The target was a BrnT family toxin from Pseudomonadota.

Target sequence: MWEWDDDKRQANRAKHGVDFALVEGFDWASAKTEVDLRRDYGEERFESSGLIGERLCVLVYTPRGNRRRLISLRKANAREVERWLT

Starting nanobody, numbered sequentially along the chain: QVQLQESGGGLVQAGGSLRLSCAASGNVLSTNPPGWYRQAPGKERELVAGITNEEQIVYADSVKGRFTISRDNAKNTVYLQMNSLKPEDTAVYYCAVIIVSGGGGSGKYHYWGQGTQVTVSS

Backbone model:
């Protein structure tokens, strides 16, 4: 189950051209997931690369009980597509 | 059932061109991202080019500008046009698709064709 900030949803759409609502179609069977260690204090964040429909996407989220808080959603870049195909 | 068959390999002189084809069964290319991979003797298999169904296209650095992946959904076929071939392009070339089966974290895997030999002489 997904939740998000409306401010982050709007920023994500402006920055990446992708609506957070698309995350409901994320295919976990296709996913490669890593812990996001780049920074961010006080919570664990995960980065998952996987399919939404026919598009390879990358999402960043943090667990919140039985829900996931979506922080970022975008199309995979060329290196991420290459890694996922390898 | 998934079936992939490569064709178009052979012996070619350096600087030459070849076009590989991968015929797929049913509509497997429309639902499963295809790619071309290669394995030279004594080396690990590597991605050469891939394309997702949303037209995200990638190439290995060693082939950029020389190789072009394309697909024809009507023919269920994916192609690799290889230009300006070099001896280091010598390898068995494999067509593959990424299969995503439901259930569990181990649902993603490659389904490989049988391969076609490309030999580039100097």
């Amino acid at each position: 189950m997904w939740e998000w900030d409306d401010d982050k949803r709007q920023a994500n759409r402006a920055k990446h051209g992708v609506d957070f609502a698309l995350v409901e179609g994320f295919d976990w069977a296709s996913a490669k997931t890593e812990v996001d260690l780049r920074r961010d204090y006080g919570e664990e964040r995960f980065e998952s690369s996987g399919l939404i429909g026919e598009r390879l996407c990358v999402l960043v989220y943090t667990p919140r009980g039985n829900r996931r808080r979506l922080i970022s959603l975008r199309k995979a870049n060329a290196r991420e597509v290459e890694r996922w195909l390898t | 059932q998934v079936q992939l068959q490569e064709s178009g390999g052979g012996l070619v002189q350096a600087g030459g061109s070849l076009r590989l084809s991968c015929a797929a069964s049913g509509n497997v290319l429309s639902t499963n991202p295809p790619g071309w991979y290669r394995q030279a003797p004594g080396k690990e298999r590597e991605l050469v080019a891939g394309i997702t169904n949303e037209e995200q296209i990638v190439y290995a650095d060693s082939v950029k500008g020389r190789f072009t992946i394309s697909r024809d959904n009507a023919k269920n076929t994916v192609y690799l046009q290889m230009n300006s071939l070099k001896p280091e392009d010598t390898a068995v070339y494999y067509c593959a698709v990424i299969i995503v089966s439901g259930g569990g974290g181990s649902g993603k895997y490659h389904y490989w064709g049988q391969g076609t030999q490309v030999t580039v002489s100097s």

All structures and binding outcomes here came from prediction rather than measurement.

The first variant changed I to P at position 51 and V to A at position 58, and predicted binding fell sharply. Both sat in CDR2, where I51 had only grazed the target's L85 but V58 had rested against its A78, V81 and E82. No reliable pose emerged. Alanine may have underfilled that helical surface, or proline may have distorted the strand.

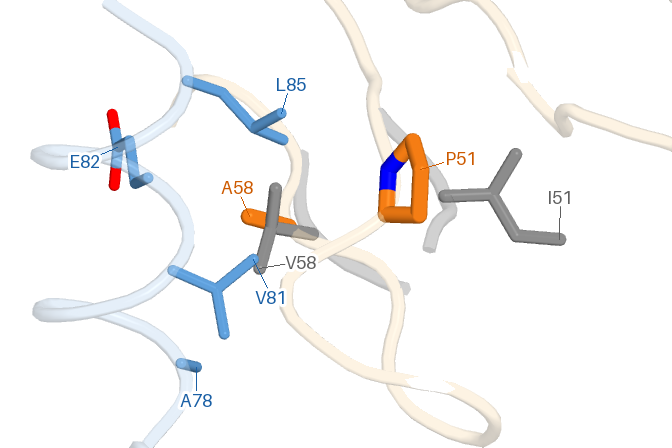
I to P at position 51 and V to A at position 58, overlaid on the earlier pose near target A78, V81, E82 and L85, with old side chains gray, new ones orange and target residues blue. The close-ups each come from a single predicted structure, whose polar contacts are dashed; the text counts only contacts that most of the models share.

With K to M at position 108, in CDR3, modelled binding was better. The lysine had lain against the target's W84 and hydrogen-bonded to its backbone. Methionine gave up that bond but packed against the target's S30 and K32 as well as W84, while the binder's T52 gained contact with W84 and L85. A flexible, uncharged chain probably suited a spot between an indole and a lysine. This became the working design.

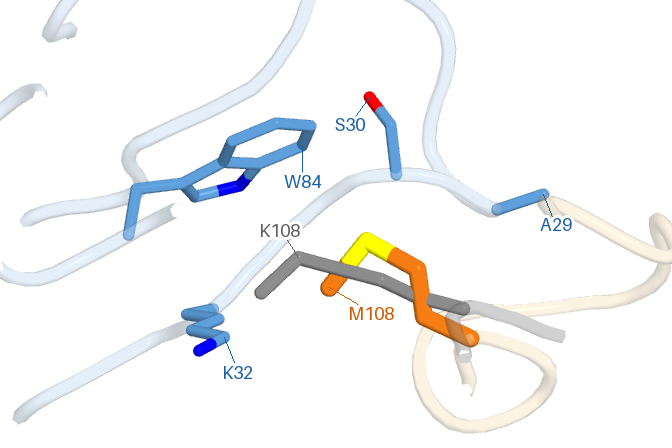
K to M at position 108, with target A29, S30, K32 and W84.

The next variant, E to R at position 55 with G to I at position 103, proved far inferior in predicted binding. The binder's E55 (CDR2) had just brushed the target's K75, and G103 (CDR3) its A29. The complex could not be placed confidently, and such slight contacts hardly explained why. Charge repulsion from K75 or lost loop flexibility were both possible.

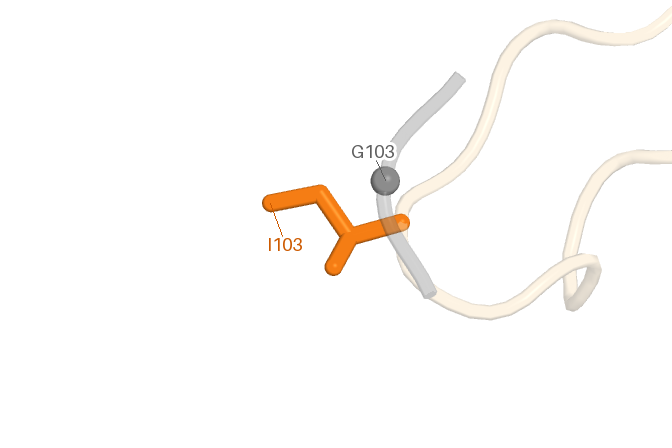
G to I at position 103, overlaid on the earlier pose, with no target residue close enough to draw.

Changing N to D at position 53 and G to P at position 105 made the computed interaction much weaker. The binder's N53 had leaned on the target's E54 and hydrogen-bonded to its backbone, while G105 had made a main-chain hydrogen bond with the target's W28. No dependable pose remained. Aspartate would put like charges together, and proline has no amide hydrogen to donate, so either could have been responsible.

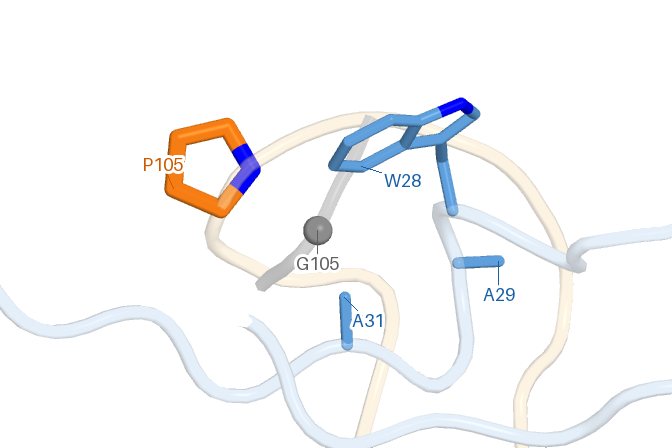
G to P at position 105, overlaid on the earlier pose near target W28, A29 and A31.

Predicted binding after Q to K at position 56 was greatly reduced. This CDR2 glutamine had hydrogen-bonded to the backbone of the target's L56 and A76 and packed against L56 and V81. With lysine there was no convincing pose. An amide can both donate and accept hydrogen bonds, and a charged donor presumably could not replace it.

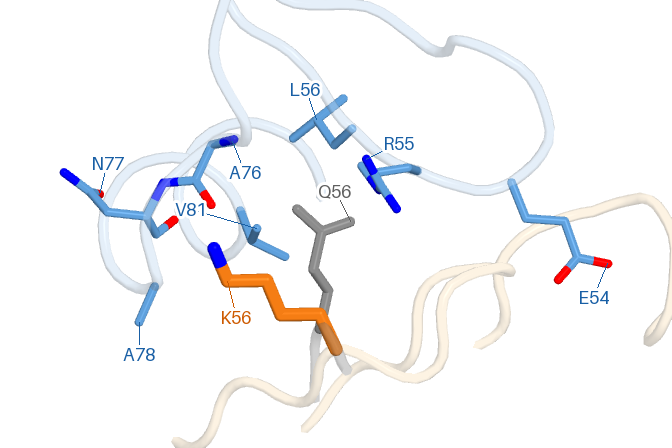
Q to K at position 56, overlaid on the earlier pose near target R55, L56, A76 and V81.

With P to R at position 33 and I to L at position 98, modelled binding was far worse. P33 in CDR1 and I98 in CDR3 had both sat against the target's W84. Leucine kept that contact, but arginine instead met the target's L85 and bonded to its backbone, and the binder docked differently. The proline-on-indole contact may have helped set the pose, although neither edit was tested alone.

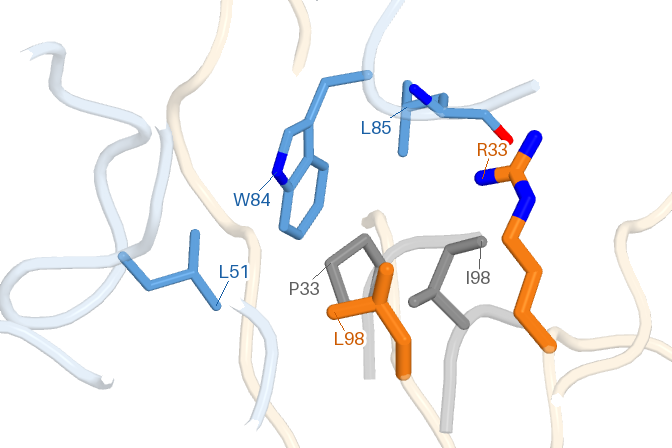
P to R at position 33 and I to L at position 98, with target L51, W84 and L85.

A variant carrying T to P at position 52 and V to L at position 58 was predicted to bind far less well than the working design. In CDR2, T52 had touched the target's W84 and L85, and V58 its A78, V81 and E82. No trustworthy pose was found. Proline may have bent the loop, or leucine may have fitted poorly where the compact valine had been.

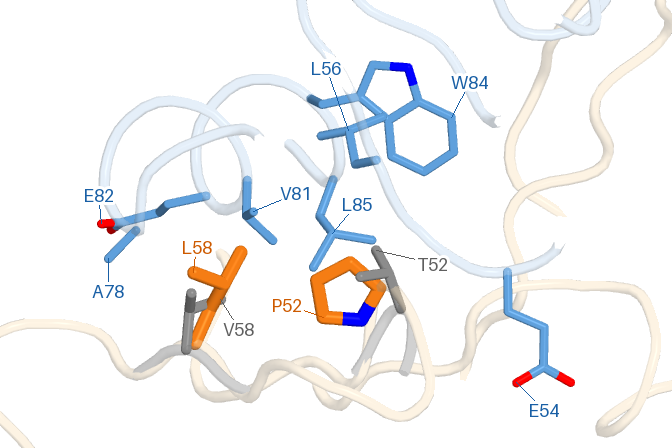
T to P at position 52 and V to L at position 58, overlaid on the earlier pose near target A78, V81, E82, W84 and L85.

Together, S to G at position 30 and M to Y at position 108 weakened the computed interaction. The binder's residue 30, in CDR1, only skimmed the target's E54 either way. Tyrosine kept methionine's contacts with K32 and W84 and bonded to the W84 backbone, but lost the target's S30, and the binder's T52 came away from W84 and L85. The rigid ring perhaps fitted less well, though the glycine could have contributed.

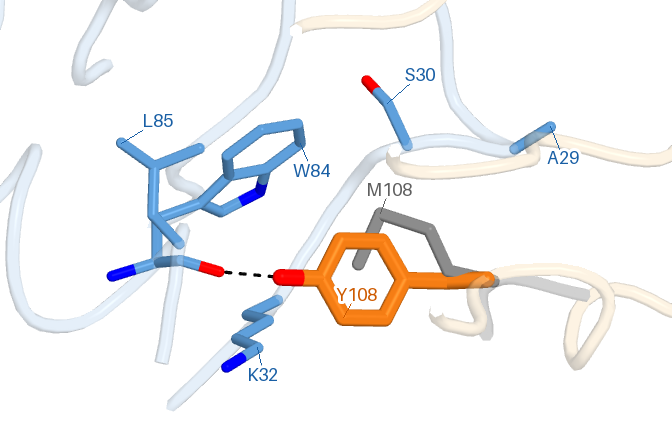
M to Y at position 108, with target S30, K32 and W84.

After G to N at position 50 and G to L at position 103, predicted binding dropped steeply. These glycines, in CDR2 and CDR3, had made only glancing contact with the target's L85 and A29, respectively. The variant had no credible pose. A side chain at 50 might have crowded L85, or CDR3 might have needed glycine's freedom at 103.

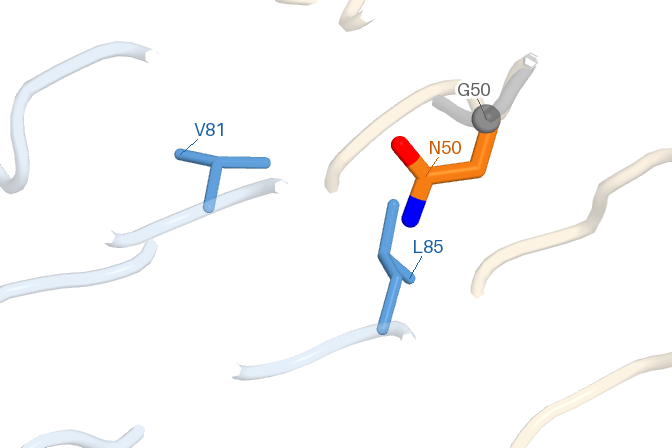
G to N at position 50, overlaid on the earlier pose near target V81 and L85.

With N to K at position 53 and M to Q at position 108, modelled binding was much poorer, and no pose could be trusted. Lysine might have complemented the target's E54, but it replaced the asparagine that bonded to that residue's backbone. Glutamine put a polar group where methionine had packed against the target's S30, K32 and W84. The two effects could not be separated.

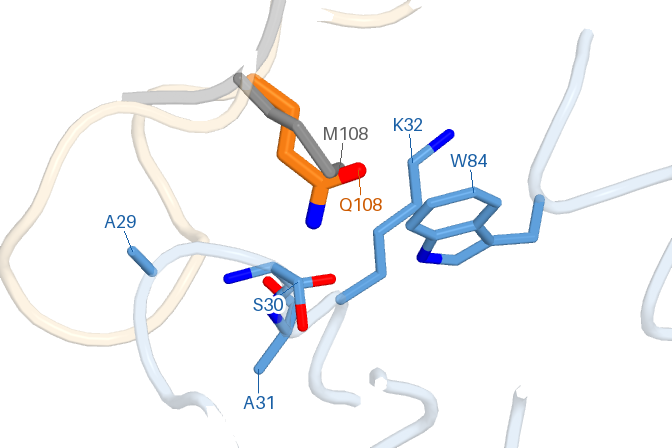
M to Q at position 108, overlaid on the earlier pose near target S30, K32 and W84.

The variant with N to A at position 32 and V to I at position 100 was superior in predicted binding. The binder's residue 32, in CDR1, had no consistent target contact before or after. In CDR3, isoleucine lay against the target's A29 and S30 just as valine had. Its extra carbon may have filled the space better, but the contacts did not explain the gain. Both edits entered the working design.

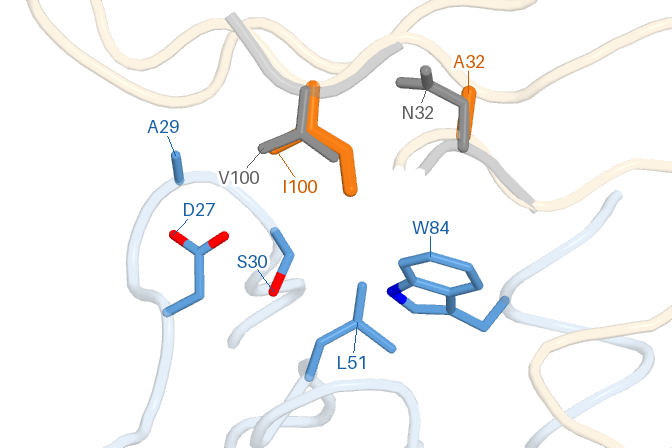
N to A at position 32 and V to I at position 100, with target D27, A29, S30 and W84.

Changing Q to F at position 56 made the computed interaction far weaker. Glutamine had bonded to the backbone of the target's L56 and A76 and packed against L56, K75 and V81. Phenylalanine retained only V81, and the binder's T52 and I98 both lost the target's W84. As with lysine, the likely problem was losing the amide, which seemed to seat the surrounding interface too.

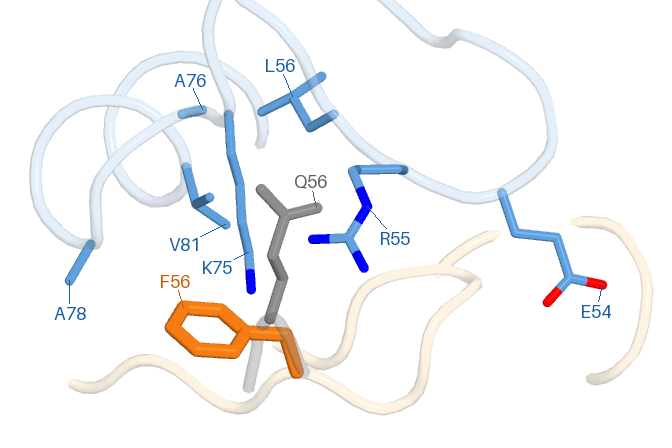
Q to F at position 56, with target L56, K75, A76 and V81.

Predicted binding after I to L at position 51 was essentially unchanged. Either side chain just reached the target's L85, as suited a conservative swap at a marginal contact. The binder's H110 gained a hydrogen bond to the backbone of the target's T86 without evident benefit, and the edit was not kept.

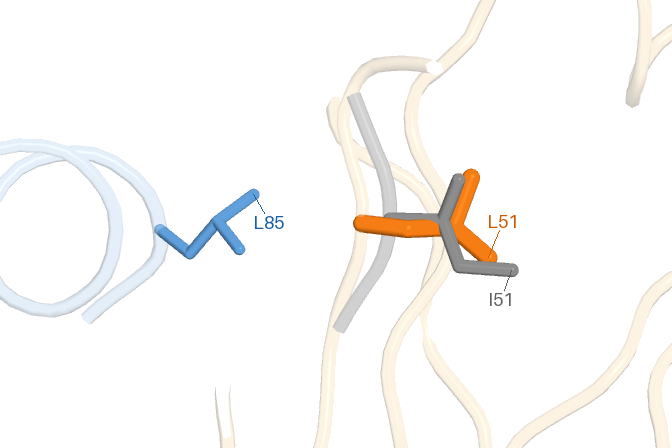
I to L at position 51, with target L85.

With E to D at position 54 and Q to F at position 56, modelled binding was worse. The binder's E54, in CDR2, had no stable contact in the working design, whereas aspartate touched the target's E54 and formed a salt bridge with its R55. Phenylalanine met the target's A78 and V81 but lacked glutamine's hydrogen bonds. The binder's T52 and I98 again lost W84, and N53 lost its backbone bond. The decline was smaller than with phenylalanine alone, so the salt bridge may have compensated in part.

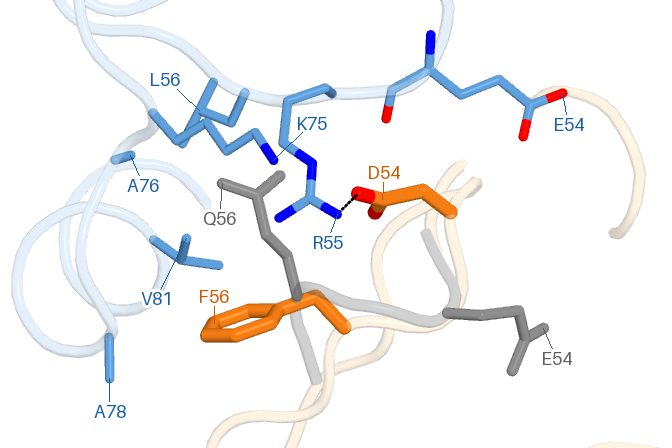
E to D at position 54 and Q to F at position 56, with target E54, R55, A78 and V81.

Pairing P to A at position 33 with E to D at position 54 gave far inferior predicted binding and no reliable pose. The binder's P33 had rested on the target's W84, while its E54 had no lasting partner. Since aspartate had appeared helpful in the previous variant, suspicion fell mainly on losing the proline ring.

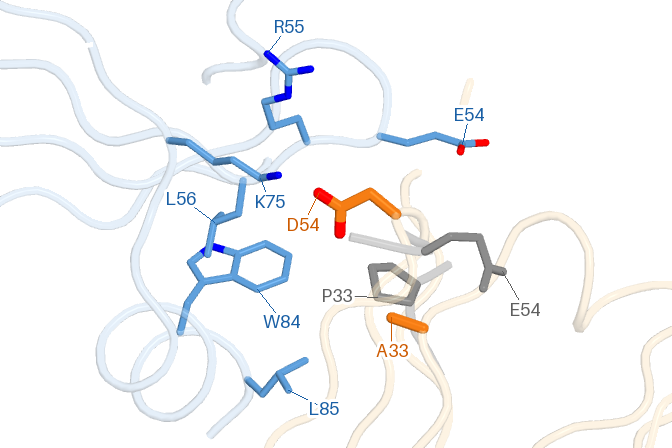
P to A at position 33 and E to D at position 54, with target R55, W84 and L85.

Changing I to M at position 51 and I to R at position 100 strengthened the computed interaction. Methionine, like isoleucine, only grazed the target's L85. Arginine preserved the packing against the target's A29 and S30 and added a salt bridge with D27. The binder's T52 also gained contact with the target's L51 and a hydrogen bond to its E54 backbone. A long aliphatic stem with a charged tip plausibly suited position 100, though methionine's share was unknown. Both edits were carried forward.

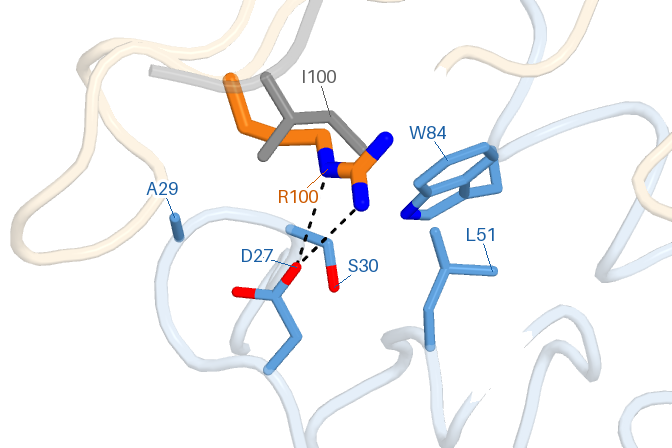
I to R at position 100, with target D27, A29 and S30.

On this new working design, P to A at position 33 with E to D at position 54 again greatly reduced predicted binding. The binder's P33 had still lain against the target's W84, its E54 had still lacked a steady contact, and the variant yielded no dependable pose. The recent gains evidently could not offset this pair.

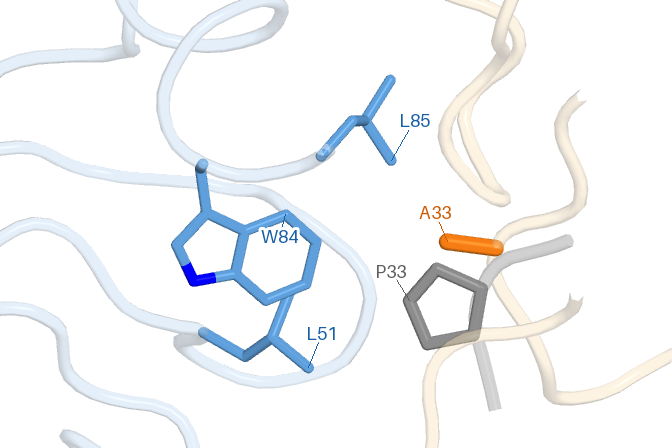
P to A at position 33, with target L51, W84 and L85.

The best design overall therefore carried N to A at position 32, I to M at position 51, V to R at position 100 and K to M at position 108. It was predicted to bind far better than the starting nanobody, with moderate confidence in the modelled interface.

Final sequence: QVQLQESGGGLVQAGGSLRLSCAASGNVLSTAPPGWYRQAPGKERELVAGMTNEEQIVYADSVKGRFTISRDNAKNTVYLQMNSLKPEDTAVYYCAVIIRSGGGGSGMYHYWGQGTQVTVSS

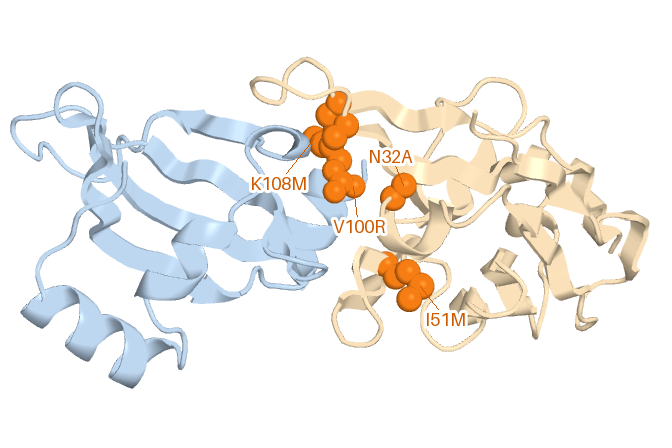
The final complex, with the target pale blue, the binder pale orange and side chains that differ from the start as orange spheres.

The predictions favored a binder that surrounded the target's W84 with uncharged side chains, namely P33, T52, I98 and a flexible M108. Along the same target helix, the binder's V58 covered A78, V81 and E82, framework L47 met E82 and L85, and Y37 and H110 bonded to the L85 backbone. They also favored amides against the target's main chain, most clearly Q56 at L56 and A76, and probably N53 at E54. Positive charge fitted where it found an acidic partner, with the binder's R100 reaching the target's D27 and framework R71 its E54.

Lysine or phenylalanine at binder position 56 was clearly disfavored. On the less certain evidence of paired edits, the predictions also argued against replacing P33, N53 or V58, adding prolines to CDR2 or CDR3, putting tyrosine or glutamine at 108, and giving side chains to G50 or G103.